Client: The target is a DUF600 family protein from unclassified Betaproteobacteria. Its binding site is broad, taking in helical surfaces, exposed strands and the loops between them.

Target sequence: MQGAAAEADSAGVKAIEAIFACVAQGLPEGWQRAWVVVTEMSGTGKERTFEGRFTLSLEAAGDKRWDFVPCNARSVAEGVYGLNDFLEPEKRNWKVATLLFTPNGRFELKYDYTR

Starting minibinder, 79 residues: QIPPFLRLLLRKLRNGNGDDDDDDDDSLSVTVDPSQYKEDFEEFVKEAREEAKNKPIQLRPATDEVEDNPFRKRFKVTQ

Predicted structure:
């Protein structure tokens, strides 16, 4: 029998790997910043509805952004939500999850708990 | 294969990194600096882009349109 911690690590790595690989497939030459933003749209009763949005910038600074499509938008958005398995339960009620990365490998995962 | 930078990300998430930004206590942020694994990350991205190089790139100036928008994807989670 395999330990639960080892299975959780493997699942987490697969989720993150799928996010990055799929996002990278949709990026044009010259991209400088890429965002995956998952936003809670509604959360009444036992259901929560989220929306994934994918934007990029062709410049290192500035506010001009483009919408783009990863290889599978649902997979990416659900993958970001799936990272909740690695948060303490009291930290899972975020309203917005933002994954930002750049070509040099720097990345940030930010959770916002208010509008 | 599991790139080393992904293991670092998972460890930071599990630790519940408490370093907040300077605005408010209503956020949690995890940042990964590539200094120790930049080459692994660059190789990972290069492989993904090479696999997709024959696909058309779909770009549009960012917009708030919601109806029938292929650039946004909604999904539900049931408890």
């Amino acid at each position: 029998m395999q330990g639960a911690a080892a299975e959780a690590d493997s699942a987490g790595v697969k989720a993150i790997e799928a996010i990055f690989a799929c996002v990278a497939q949709g990026l044009p030459e010259g991209w400088q910043r890429a965002w995956v933003v998952v936003t809670e749209m509604s959360g009444t009763g036992k259901e929560r509805t989220f929306e994934g949005r994918f934007t990029l910038s062709l410049e290192a600074a500035g506010d001009k952004r483009w919408d783009f499509v990863p290889c599978n938008a649902r997979s990416v958005a659900e993958g970001v939500y799936g990272l909740n398995d690695f948060l303490e339960p009291e930290k899972r009620n975020w309203k917005v999850a933002t994954l930002l990365f750049t070509p040099n490998g720097r990345f940030e995962l930010k959770y916002d708990y208010t509008r | 294969q599991i790139p080393p930078f992904l293991r670092l990300l998972l460890r930071k998430l599990r630790n519940g990194n408490g370093d907040d930004d300077d605005d408010d206590d209503d956020s949690l942020s995890v940042t990964v600096d590539p200094s120790q694994y930049k080459e692994d990350f660059e190789e990972f991205v290069k492989e993904a882009r090479e696999e997709a190089k024959n696909k058309p790139i779909q770009l549009r100036p960012a917009t708030d349109e919601v109806e029938d928008n292929p650039f946004r994807k909604r999904f539900k989670v049931t408890q």

Consultant: The binder lays two helices against the target and pairs two strands with the target's strands. All structures and binding changes here are computed predictions, unconfirmed by measurement. Each trial mutates the binder and is compared with the parent sequence, the best design up to that point.

Client: Trial 1 is F41T/K55Y. Phe41 rests on target Asn104 and Gly105, and Lys55 hydrogen-bonds to target Gln25. What happens?

Consultant: Predicted binding is about the same, so the parent sequence stays. Thr41 touches the same residues, and Tyr55 lies against target Gln25 and Cys71. In this pose, the contact at binder position 41 apparently needs no ring.

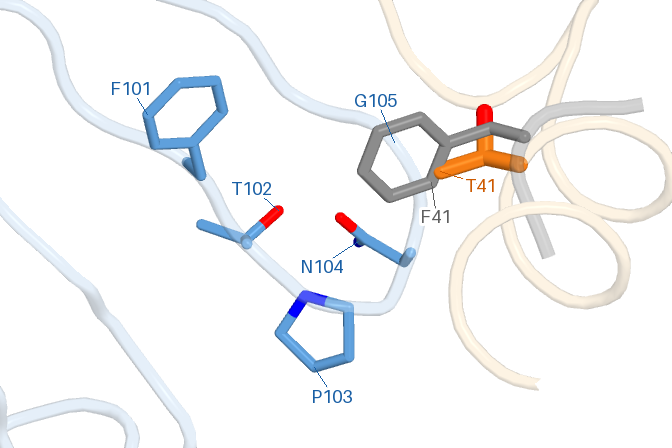
F41T beside target Phe101 through Gly105, with the old side chain gray, the new one orange and target residues blue. Here and below, any dashes link polar atoms that lie close in one sampled model; a bond that most other predictions lack is treated as absent in the text.

Client: What about D21L/Y37F? Asp21 has no steady contact, and Tyr37 only grazes target Gly105 and Phe107.

Consultant: The calculation shows no real preference, and neither mutation is kept. Neither new side chain settles on the target, which probably explains why losing a charge and a hydroxyl matters so little.

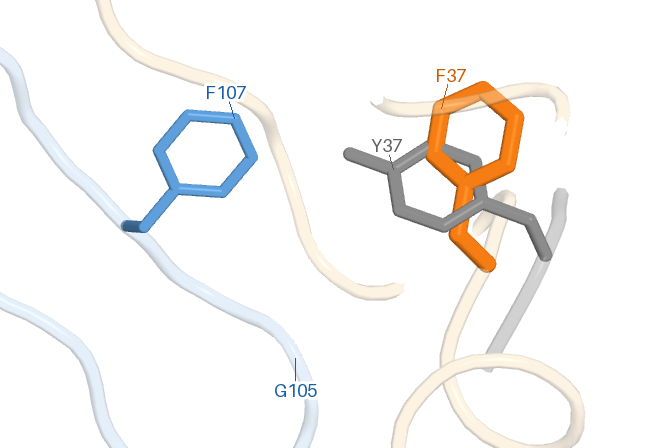
Y37F with target Gly105 and Phe107.

Client: Trial 3 is P34F. This loop proline, just past the binder's first strand, touches target Asn104, Gly105 and Arg106.

Consultant: That gives a large predicted gain, and P34F joins the parent sequence. Phe34 contacts target Phe20 and Gly105, and the backbones of binder Phe34 and Ser35 both hydrogen-bond to that glycine. Proline has no backbone NH, so replacing it likely extends the strand pairing while adding aromatic packing.

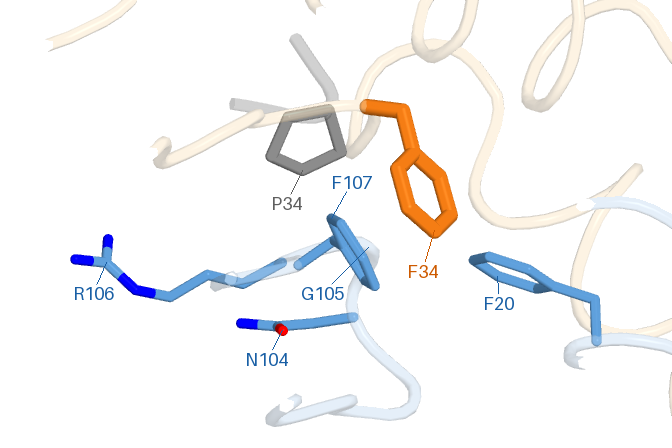
P34F with target Phe20 and Asn104 through Phe107.

Client: And F34W/P61L? Phe34 sits against target Phe20 and Gly105, and Pro61, in a long loop, against target Lys64 and Trp66.

Consultant: The modelled interaction gets much weaker, and both are dropped. Leu61 keeps the proline's partners. Trp34 trades target Phe20 for Phe107, and binder Ser35 loses its backbone bond. The larger ring may fit poorly, or the long loop may miss proline's rigidity.

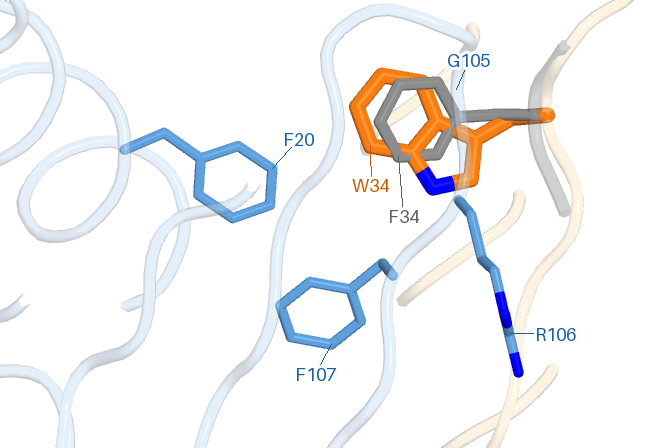
F34W with target Phe20, Gly105, Arg106 and Phe107.

Client: Trial 5 is F5L/R60M. Phe5, in the first helix, touches target Phe20. Arg60 makes a backbone bond and a salt bridge with target Asp67.

Consultant: This pair is strongly disfavored by the calculation and is not kept. Leu5 has no steady contact, and binder Leu6 and Leu9 also leave target Phe20. Met60 retains only the backbone bond. Lost aromatic packing, lost charge pairing or both could be responsible.

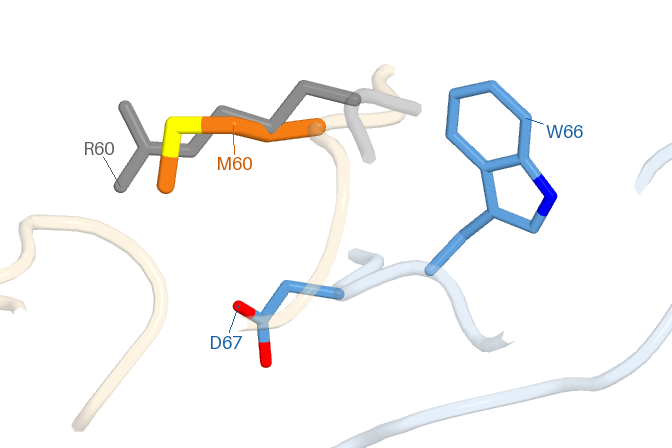
R60M with target Trp66 and Asp67.

Client: How does R14V fare? In the parent sequence, this first-helix arginine lies on target Phe86 and forms a salt bridge with target Glu7.

Consultant: It is predicted to bind more weakly, so Arg14 stays. Valine still touches target Phe86 but cannot form the salt bridge, suggesting that charge and reach matter here.

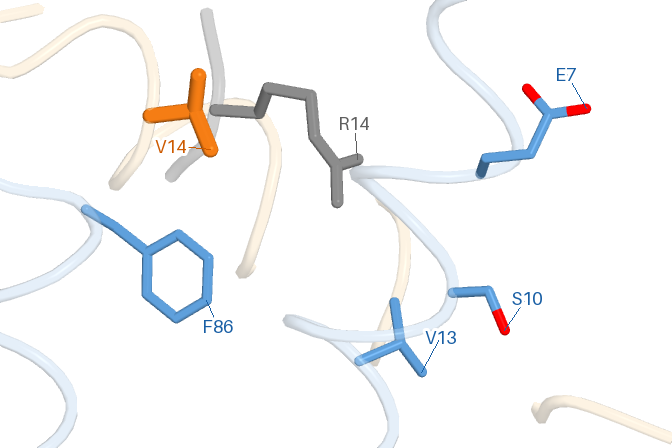
R14V with target Glu7, Ser10, Val13 and Phe86.

Client: Trial 7 is K55L, at a loop lysine that now just brushes target Cys71.

Consultant: The predicted effect is neutral, and the parent sequence stands. Leu55 finds no lasting partner, so this position seems to contribute little.

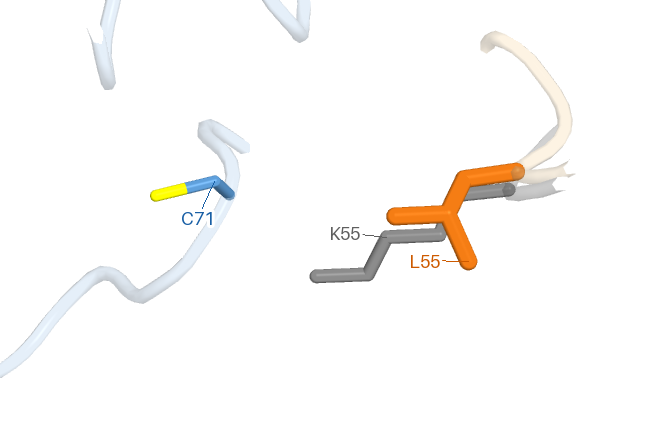
K55L with target Cys71.

Client: And D23E? Asp23 sits in the binder's acidic loop, with no stable target contact.

Consultant: The modelled interaction is essentially unchanged, and Asp23 remains. Glutamate stays clear of the target too, presumably offering the same charge to solvent.

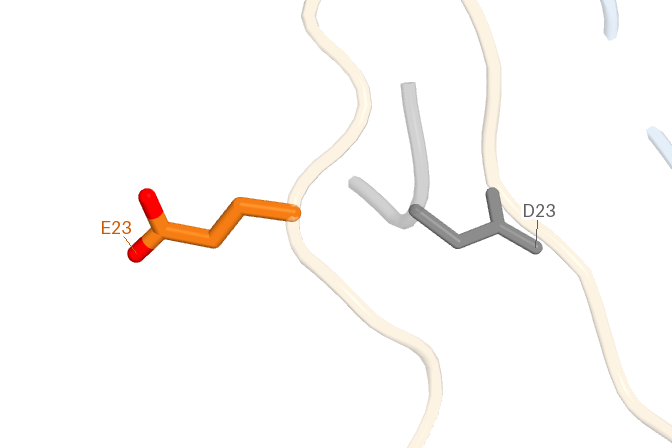
D23E, with no target residue near enough to draw.

Client: Trial 9 is R14F/K55N. Arg14 meets target Glu7 and Phe86, while Lys55 skims target Cys71.

Consultant: The result is a predicted loss, and neither is carried forward. Phe14 touches target Gly12 and Phe86, while Asn55 has no steady contact. As with valine, the missing salt bridge is the likely cost, although Asn55 could contribute.

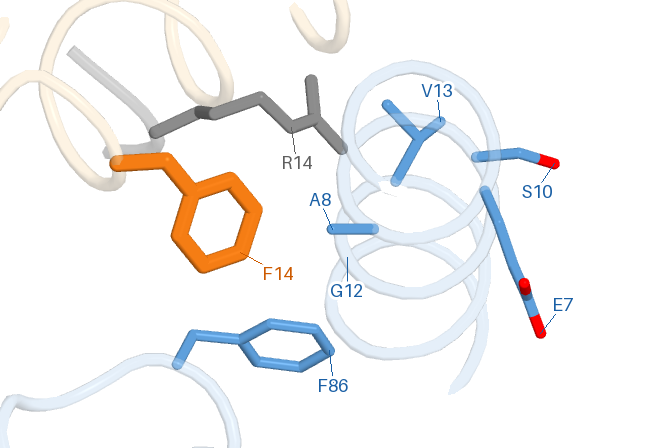
R14F with target residues including Glu7, Gly12, Val13 and Phe86.

Client: What does F5H/L6I do? Both old residues lean on target Phe20, and Leu6 also touches target Glu17.

Consultant: The design is predicted to bind far more weakly and is set aside. His5 has no stable partner, Ile6 shifts to target Val13 and Ile16, and binder Leu9 loses target Ile16 and Phe20. Both trials replacing Phe5 disturb this packing, which suggests its ring helps seat the helix, though neither changes it alone.

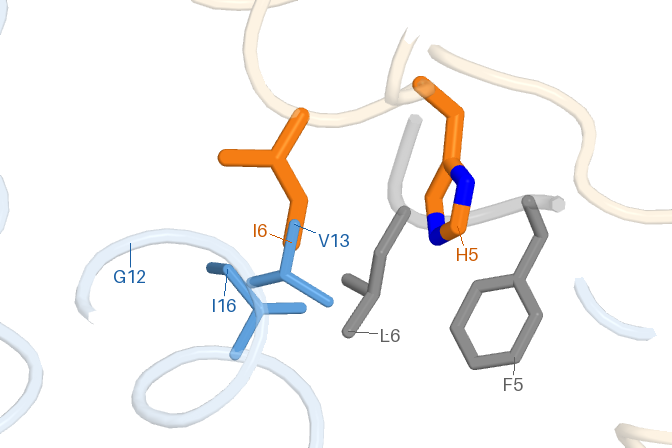
F5H/L6I with target Gly12, Val13 and Ile16, the old binder overlaid on the new pose.

Client: Trial 11 is F34P/K73Y. Phe34 contacts target Phe20 and Gly105. Lys73, in the second strand, pairs with the backbone of target Gly52 and touches target Ala73.

Consultant: The predicted effect is strongly negative, so the parent sequence stays. Tyr73 adds contacts with target Arg74, Ala77 and Glu78, hydrogen-bonding to the glutamate. However, binder positions 34 and 35 lose their backbone bonds to target Gly105. Undoing P34F plausibly explains much of the loss.

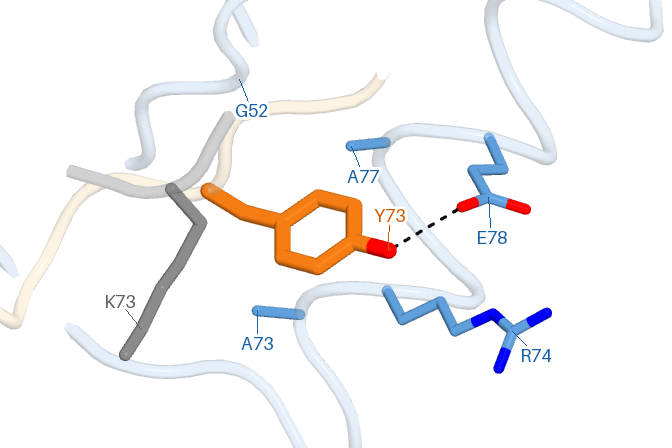
K73Y with target Gly52, Ala73, Arg74, Ala77 and Glu78.

Client: And Q58W, where the loop glutamine rests on target Val69?

Consultant: It brings a large predicted loss and is dropped. Trp58 still touches target Val69, but binder Ser35 loses its backbone bond, and binder Phe41 and Ala48 leave target Trp31 and Ala24, respectively. The bulk may shift the binder, though the local contacts do not explain the result.

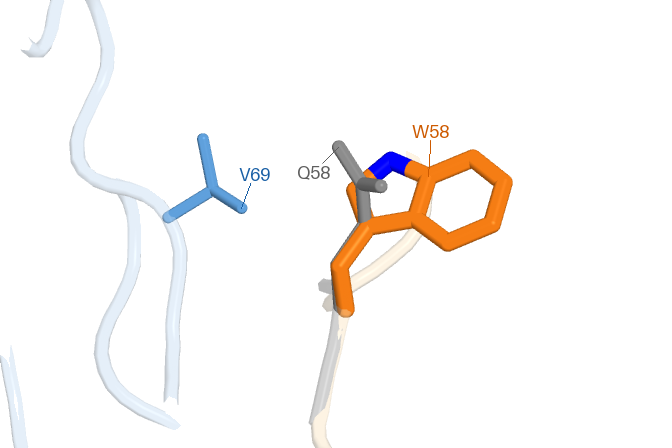
Q58W with target Val69.

Client: Trial 13 is F71S/K73V. Phe71 covers target Asp67, Phe68 and Val69, and Lys73 meets target Gly52 and Ala73.

Consultant: The modelled interaction gets stronger, and both enter the parent sequence. Ser71 makes a backbone bond with target Phe54 and hydrogen-bonds to the backbone of target Phe68. Val73 keeps the lysine's contacts and also packs against target Gly52. A small polar residue and a strand-favoring one may let the backbones pair more closely, but their contributions cannot be separated.

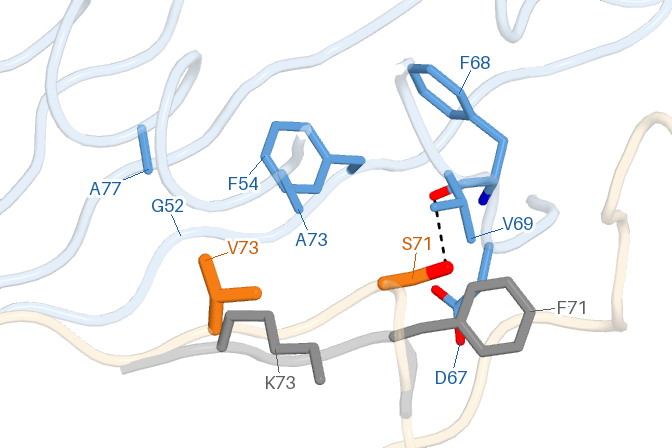
F71S/K73V with target residues including Gly52, Phe54, Asp67, Phe68 and Ala73.

Client: What about A62S/V73Y? Ala62 lies along target Arg65 and Trp66, and Val73 against target Gly52 and Ala73.

Consultant: The calculation strongly disfavors the pair, and neither is kept. Ser62 adds hydrogen bonds to target Arg53 and Asp67, and Tyr73 to target Glu78, yet binder Ser35 loses its backbone bond. The new polar contacts may not repay the cost of shedding water, or tyrosine may crowd the strand.

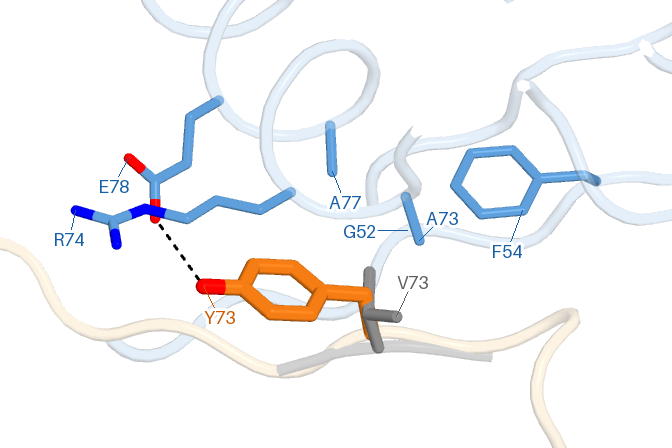
V73Y with target Gly52, Phe54, Ala73, Arg74, Ala77 and Glu78.

Client: Trial 15 is P70W, at a loop proline touching target Val69.

Consultant: Predicted binding is much weaker, so Pro70 stays. Trp70 reaches target Asp67 as well as Val69, but distant contacts disappear, again including binder Ser35's backbone bond. Proline may hold the loop in a shape that suits the wider interface.

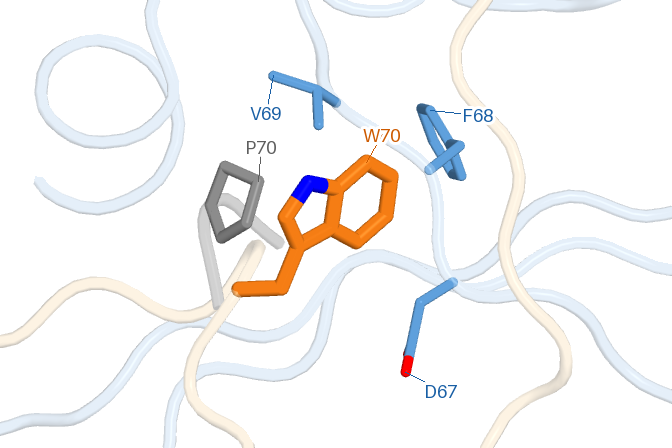
P70W with target Asp67, Phe68 and Val69.

Client: And L9I/V30I? Leu9, in the first helix, touches target Phe20 and Phe107. Val30, in the first strand, pairs with the backbone of target Leu109.

Consultant: This design is predicted to bind more tightly and becomes the parent sequence. Both isoleucines keep the same partners, so the contacts do not explain the gain. A subtly better hydrophobic fit is possible at either position.

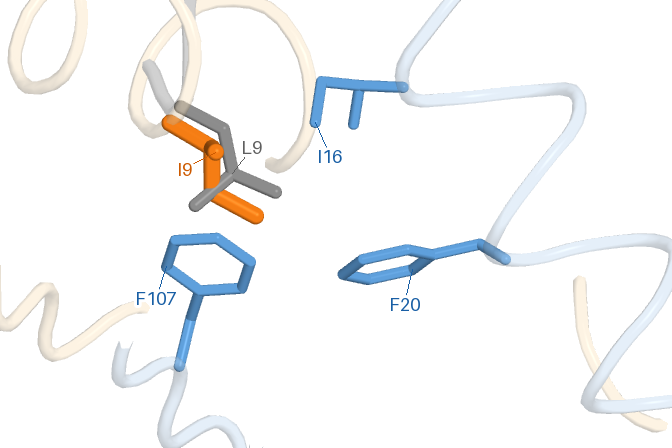
L9I with target Ile16, Phe20 and Phe107.

Client: Trial 17 is S27Q/T78Y, one in each strand. Ser27 lightly touches target Lys110 through Tyr113, and Thr78 grazes target Lys46 and Glu47.

Consultant: There is no appreciable predicted change, and neither is adopted. Gln27 hydrogen-bonds to target Asp112, and Tyr78 rests on target Glu47. These peripheral contacts are probably too exposed to add much.

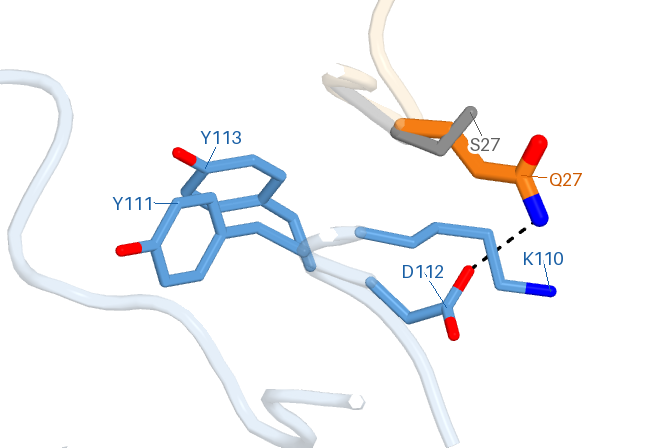
S27Q with target Lys110 through Tyr113.

Client: What happens with L59D? This loop leucine sits among target Pro28, Leu56, Trp66 and Phe68.

Consultant: The predicted effect is negative, and Leu59 is retained. Asp59 holds none of those contacts, most likely because a short, charged side chain prefers water to this hydrophobic patch.

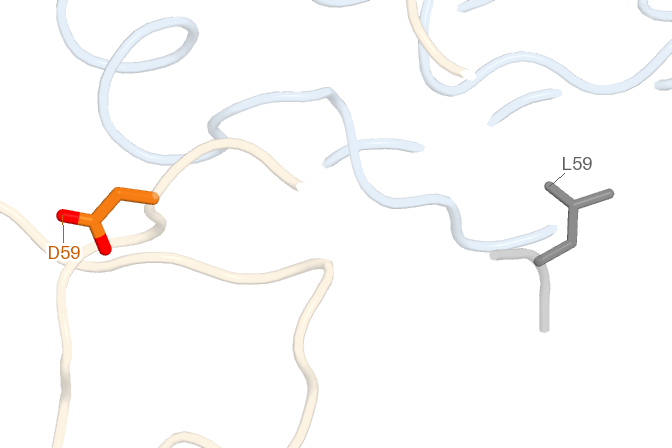
L59D, with the old binder overlaid on the new pose and no target residue near enough to draw.

Client: Trial 19 is L13M/D26N. Leu13 touches target Ile16 and Phe86. Asp26 makes a backbone bond with target Tyr113 and contacts target Thr114.

Consultant: Modelled binding stays about level, leaving the parent sequence in place. Met13 adds target Leu83 to its contacts, and Asn26 keeps those of the aspartate. Both conservative mutations appear to do the same job as the originals.

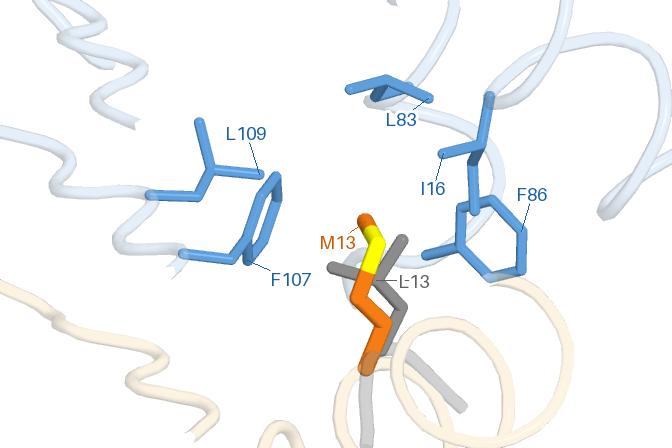
L13M with target Ile16, Leu83, Phe86, Phe107 and Leu109.

Client: Which design is best overall?

Consultant: The one carrying L9I/V30I/P34F/F71S/K73V. It is strongly favored over the start by the calculation, and its interface is predicted with confidence.

Final sequence: QIPPFLRLILRKLRNGNGDDDDDDDDSLSITVDFSQYKEDFEEFVKEAREEAKNKPIQLRPATDEVEDNPSRVRFKVTQ

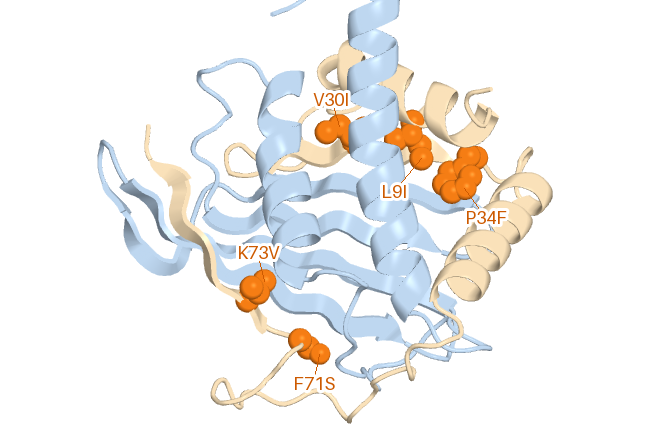
The whole final complex, with the target pale blue, the binder pale orange and side chains that differ from the start as orange spheres.

Client: So what does this target want from a binder?

Consultant: The predictions favor backbone pairing along two target strands. Binder residues 26 to 35 follow target Tyr113 back to Gly105, and residues 71 to 79 follow target Phe54 back to Lys46. Phenylalanine is preferred to proline at binder position 34, where the backbone bond persists in the final model even though the packing moves from target Phe20 to Arg106 and Phe107. Small, polar Ser71 and branched Val73 are favored together on the binder, as are Ile9 and Ile30.

The models also favor hydrophobic side chains on the target's nonpolar patches. Binder Phe5 and Ile9 meet target Phe20, and binder Leu59 sits by target Trp66 and Phe68. Binder Phe75 and Val77 lie on target Phe50 and Tyr81, though no trial tests them. At binder position 14, arginine is preferred, pairing with target Glu7 or Asp9 depending on the model.

The predictions argue against aspartate at binder position 59, hydrophobic replacements for Arg14, and tryptophan at 58 or 70. Replacing Phe5 or introducing Trp34 or Tyr73 is also suspect, though seen only in paired mutations. The changes tried at binder positions 21, 23, 27, 37 and 78 make little predicted difference. Extra side-chain contacts alone do not ensure a predicted gain, and the calculation favors designs that keep the backbone pairing and hydrophobic packing intact.